The target is a FAR1 domain-containing protein from Rozella allomycis, and the sequence shown may be a single domain of it. Its binding site is mostly helical, with one loop, and mixes hydrophobic side chains with charged ones.

Target sequence: MCADNNSYVCDPSYVSHMNEYVSAVGELELTSVAIKERILNESKSLGYALSVVRTDKNIIILGCSRSKYPSCLARVRISTYKAEIGKIALHVFDHNHPPSDKVTTFPDNVDDAIRSFIKAQMKFVSNTYCHTGNVSSQSYPYKYNSDKMETFRKELRESNMIH

The starting binder is a minibinder of 88 residues in four helices: MSEEEKIAKEILKLIKELFELAEKIVKEPLSEEKRKKLRREIFKILREMRKYMSAEDILELLKEYAREKGASEEIFAYIVRMAKIVLQ

Binder helices 1 and 3 lie against the target's F152, E155 and L156, next to the loop carrying Y142 and Y144. Helices 2 and 4 face the target's E20, A24 and L28, and helix 4 also reaches V110 and I114. All structures here are computer models and all outcomes are predictions drawn from them, with nothing measured. Each candidate makes two replacements in the binder and is compared with the running best, initially the starting design.

## Candidate 1: F43W and Q88D

The binder's F43, in helix 2, rests on the target's A24, E27 and L28, while its terminal Q88 hydrogen-bonds to the target's R38. The candidate ranks far worse and is dropped. It yields no reliable model of the complex, so new contacts cannot be read. Tryptophan may be too bulky here, though the aspartate could also be responsible.

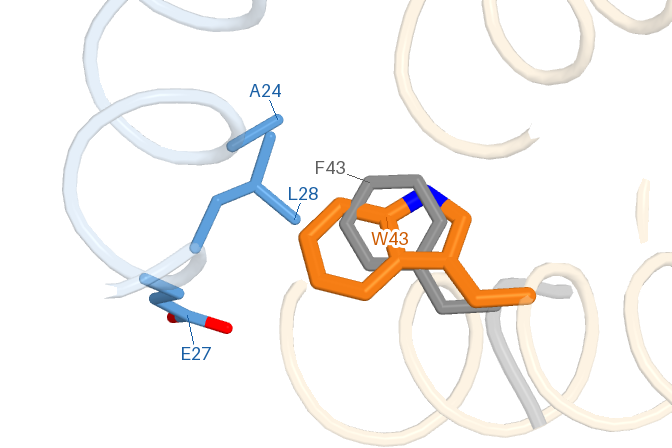
F43W beside the target's A24, E27 and L28, with the old side chain gray, the new one orange and target residues blue. Here and below, any dashes link polar atoms that lie close in one sampled model; the discussion ignores those that don't recur across predictions.

## Candidate 2: E56M and R81M

E56, in binder helix 3, has no lasting contact with the target, and R81, in helix 4, only grazes the target's H17. Predicted affinity rises, making this the running best. M56 now lies against the target's I118, and M81 against H17, E20 and Y21. Trading two largely idle charges for flexible hydrophobic chains probably buries more surface, though their separate contributions are unknown.

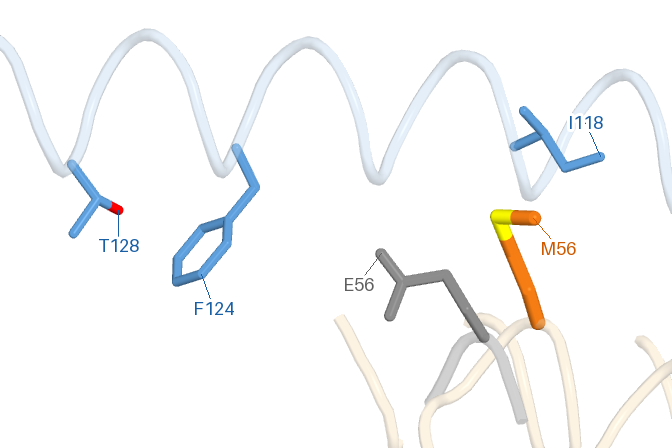
E56M with the target's I118, F124 and T128.

## Candidate 3: E4M and R39D

E4, in binder helix 1, brushes the target's K148 and T151. R39, in helix 2, forms salt bridges with the target's E20 and E27 and leans on S23 and A24. This pair falls far behind in the prediction, with no trustworthy placement on the target. An aspartate facing acidic residues would turn attraction into repulsion, which makes R39D the likelier cause.

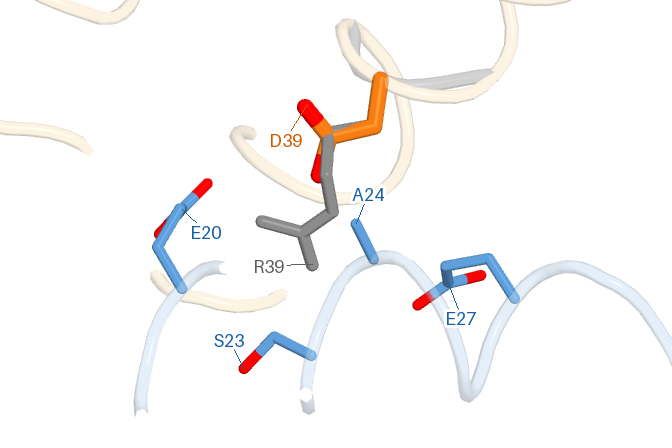
R39D laid onto the earlier design's pose, with the target's E20, S23, A24 and E27.

## Candidate 4: E32F and R39K

Both positions lie in binder helix 2, where E32 skims the target's S23 and R39 bridges E20 and E27. By the score, the result is far inferior. F32 finds no steady partner. K39 keeps the E20 salt bridge and hydrogen-bonds to S23, but loses E27 and A24. Positive charge alone may be insufficient, since arginine's broad tip can span acids more readily than lysine's. An exposed phenylalanine may add to the cost.

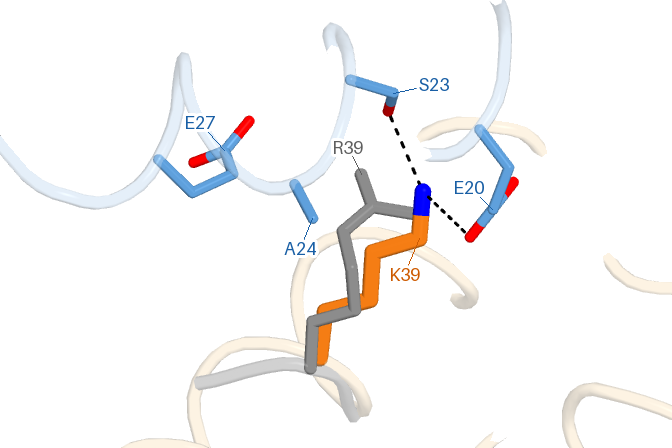
R39K with the target's E20, S23, A24 and E27.

## Candidate 5: E4W and L61H

The binder's E4 lightly touches the target's K148 and T151, and L61, in helix 3, sits against Y144, M149 and F152. The ranking hardly moves, so the running best stays. W4 packs against the target's Y144 and K148, and H61 keeps leucine's partners while adding a hydrogen bond to Y144. Lost contact between the binder's A8 and the target's E155 may offset these gains.

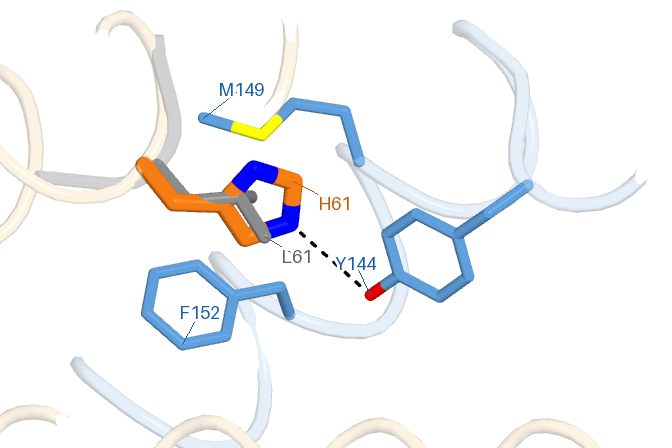
L61H with the target's Y144, M149 and F152.

## Candidate 6: R39F and R47A

In binder helix 2, R39 pairs with the target's E20 and E27, while R47 only grazes L28. Predicted affinity falls steeply, and no dependable complex emerges. Phenylalanine offers bulk but cannot form salt bridges. Aspartate, lysine and phenylalanine at position 39 have each accompanied a large drop, which points to a need for arginine, although none was tried alone.

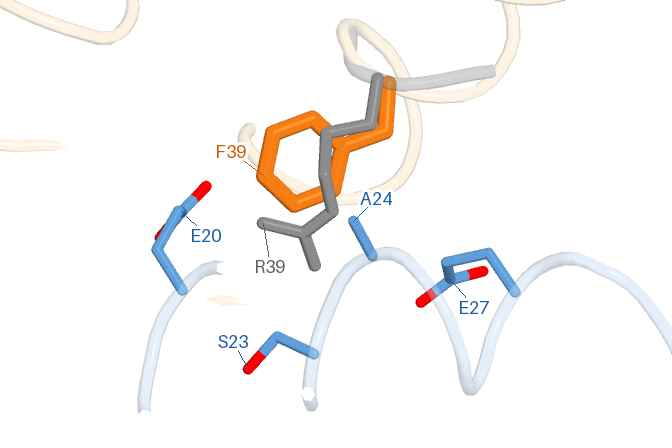
R39F laid onto the earlier design's pose, with the target's E20, S23, A24 and E27.

## Candidate 7: A8K and I85N

A8, in binder helix 1, touches the target's E155. I85, in helix 4, nestles among the target's Y21, V25 and L28, and its backbone hydrogen-bonds to R38. This candidate ranks far worse. K8 gains a salt bridge to E155 and meets Y144 and F152, while N85 keeps isoleucine's partners. Burying a polar amide among hydrophobic groups is probably costly even when contacts persist. Lysine may also crowd its binder neighbors, as K9 and L12 lose their packing on E155.

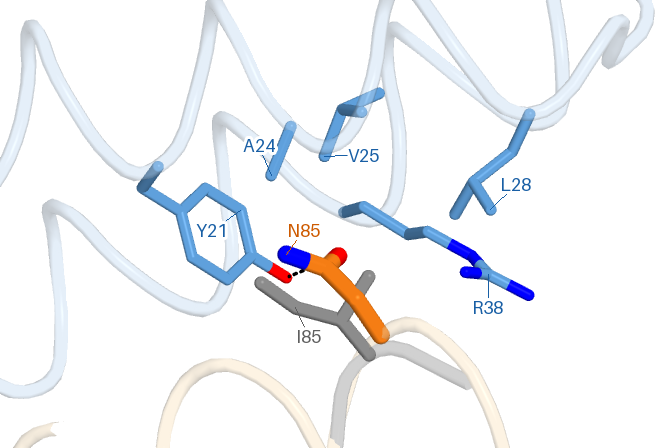
I85N with the target's Y21, A24, V25, L28 and R38.

## Candidate 8: M56Y and I85Q

The binder's M56 lies on the target's I118, and I85 occupies the patch formed by Y21, V25 and L28. The variant comes out far behind in the prediction and cannot be placed with confidence. Glutamine, like asparagine, would bring an amide into hydrophobic surroundings. A rigid tyrosine may also fit poorly where methionine can bend.

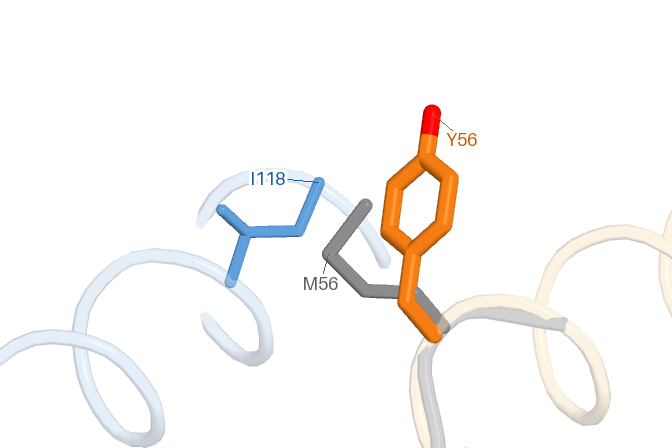
M56Y laid onto the earlier design's pose, with the target's I118.

## Candidate 9: D57A and E68L

In binder helix 3, D57 touches the target's Y144, while E68 rests on L156 and hydrogen-bonds to N160. A large fall in predicted affinity follows. A57 still meets Y144, and L68 packs against L156 and R157 but cannot keep the N160 bond. The binder's K69 also loses its bond to the target's S159. This end of the site seems to favor polar partners, though the alanine may share the blame.

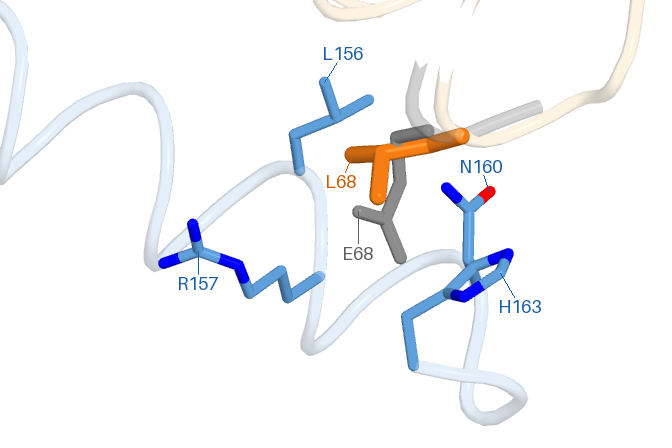
E68L with the target's L156, R157, N160 and H163.

## Candidate 10: E73P and V80N

Neither E73 nor V80, both in binder helix 4, holds a steady target contact in the running best. The pair is far inferior by the score and gives no credible bound structure. Lost contacts cannot explain this. The binder's own fold may suffer, since proline can disrupt a helix and asparagine is a poor helix former.

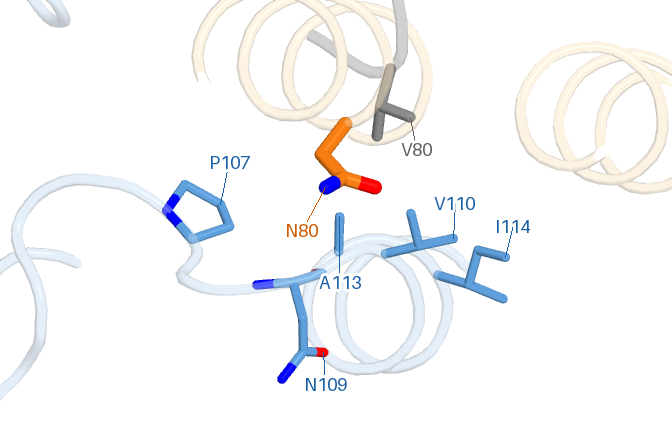
V80N laid onto the earlier design's pose, with the target's P107, N109, V110, A113 and I114.

## Candidate 11: S54D and F76D

S54, in the loop before binder helix 3, lies against the target's Y140, and F76, in helix 4, against V110. The design ranks worse. D54 merely brushes the target's Y142, while D76 remains next to V110, a poor environment for a charge. The binder's E68 and K69 also lose their hydrogen bonds to the target, suggesting that the disturbance spreads.

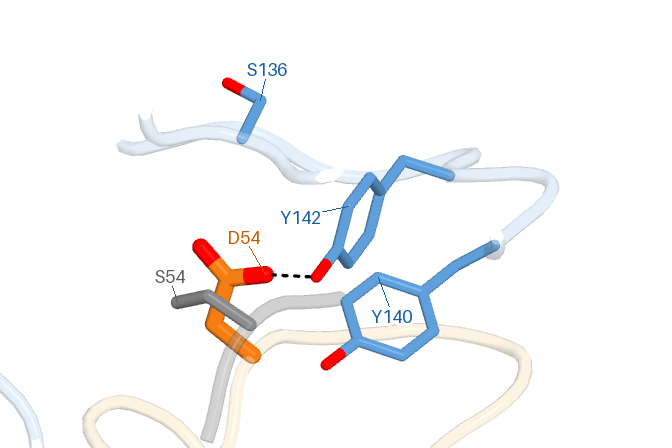
S54D with the target's S136, Y140 and Y142.

## Candidate 12: K36R and L61F

K36, in binder helix 2, leans on the target's E27, and L61 contacts Y144, M149 and F152. Predicted affinity holds about level, and neither replacement is kept. R36 still leans on E27, while F61 retains M149 and F152 and trades Y144 for K148. Position 61 appears to accept rings without clearly profiting from them.

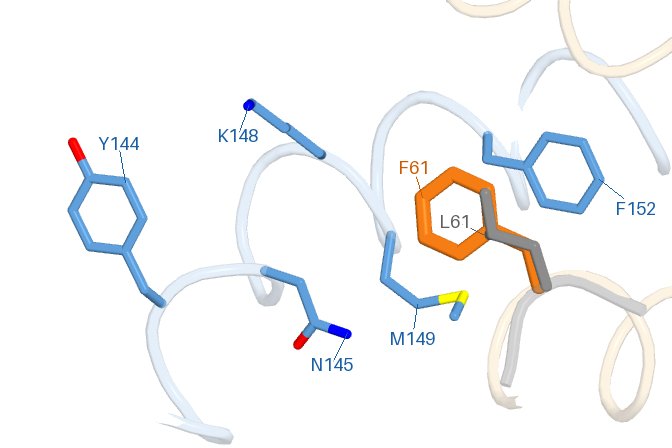
L61F with the target's Y144, N145, K148, M149 and F152.

## Candidate 13: I25V and L87Y

I25, in binder helix 1, scarcely reaches the target's E20, and L87, in helix 4, just grazes F117. The prediction is roughly a tie, leaving the running best in place. V25 remains marginal, while Y87 now packs against F117. An added contact so near the binder's terminus may simply contribute little.

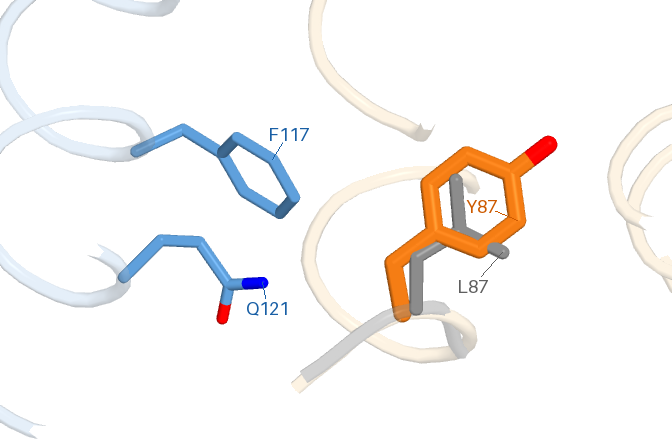
L87Y with the target's F117 and Q121.

## Candidate 14: Y52L and D57M

Y52, at the end of binder helix 2, shares a backbone hydrogen bond with the target's Y142, and D57 touches Y144. The candidate comes out ahead in the prediction and becomes the running best. L52 makes backbone bonds with the target's K143 and Y144 instead, and M57 extends across Y144, N145, S146 and M149. Methionine probably fills space that aspartate and alanine cannot, but the shifted backbone pairing could matter as much.

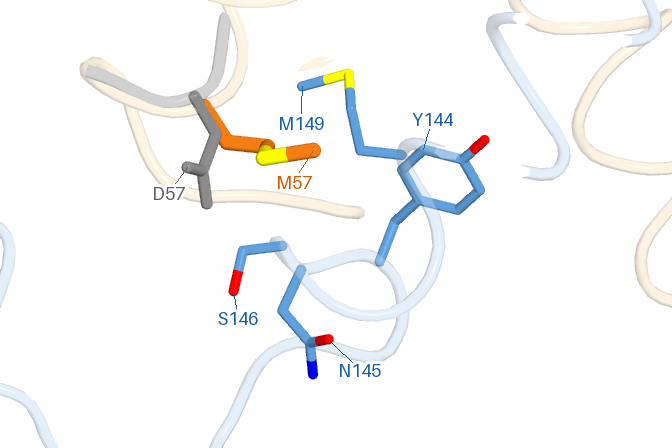
D57M with the target's Y144, N145, S146 and M149.

## Candidate 15: M56S and Y78F

The binder's M56 now covers the target's F117, I118 and Q121, while Y78, in helix 4, hydrogen-bonds to E20. Predicted affinity falls, and the pair is discarded. S56 reaches only I118, and F78 stays against E20 but lacks the hydroxyl needed for the bond. Either loss could account for the decline.

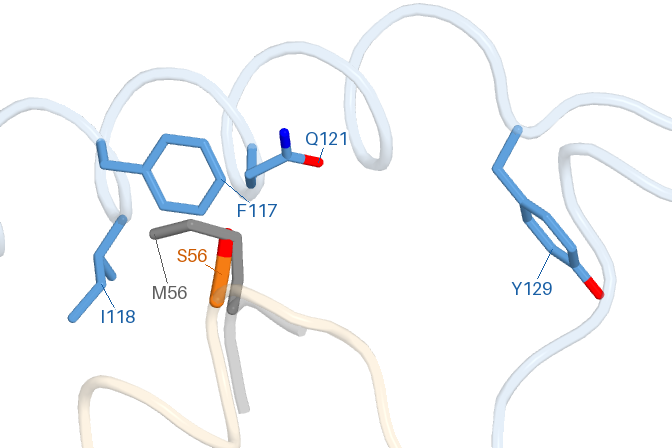
M56S with the target's F117, I118, Q121 and Y129.

## The resulting design

Candidate 14 is the best overall, carrying Y52L, E56M, D57M and R81M. It ranks far better than the starting design, and its interface is modeled with confidence.

Final sequence: MSEEEKIAKEILKLIKELFELAEKIVKEPLSEEKRKKLRREIFKILREMRKLMSAMMILELLKEYAREKGASEEIFAYIVMMAKIVLQ

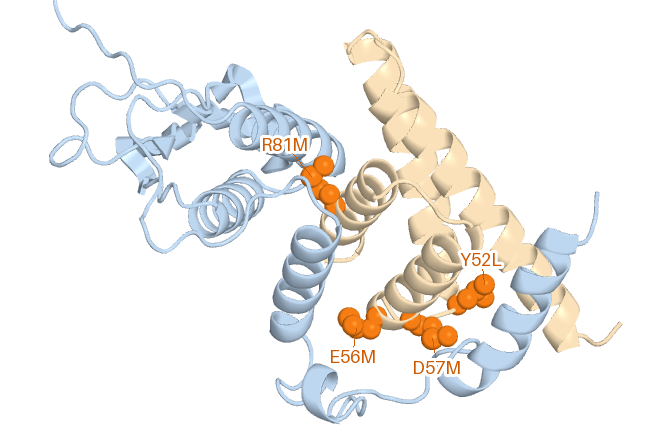
The whole final complex, with the target pale blue, the binder pale orange and side chains that differ from the start as orange spheres.

## What this target wants

Because replacements came in pairs, preferences at single positions remain inferences. The predictions favor flexible hydrophobic side chains on the binder: M56 against the target's F117 and I118, M57 against Y144 and M149, and M81 against H17 and E20. They favor L52 alongside M57, with its backbone bonded to the target's loop. The binder's I11, L12, I15 and L61 cover the target's F152, F43 and I85 cover A24 and L28, and F76 meets V110 and I114.

For polar contacts, the predictions favor keeping the binder's R39 between the target's E20 and E27, Y78 bonded to E20, and E68 and K69 bonded around N160. They argue against replacing R39, even with lysine, against polar residues at binder positions 76 and 85, against serine or tyrosine at 56, and against helix-weakening residues in helix 4. Larger rings at binder positions 4, 61 and 87 appear tolerated but bring no clear predicted gain.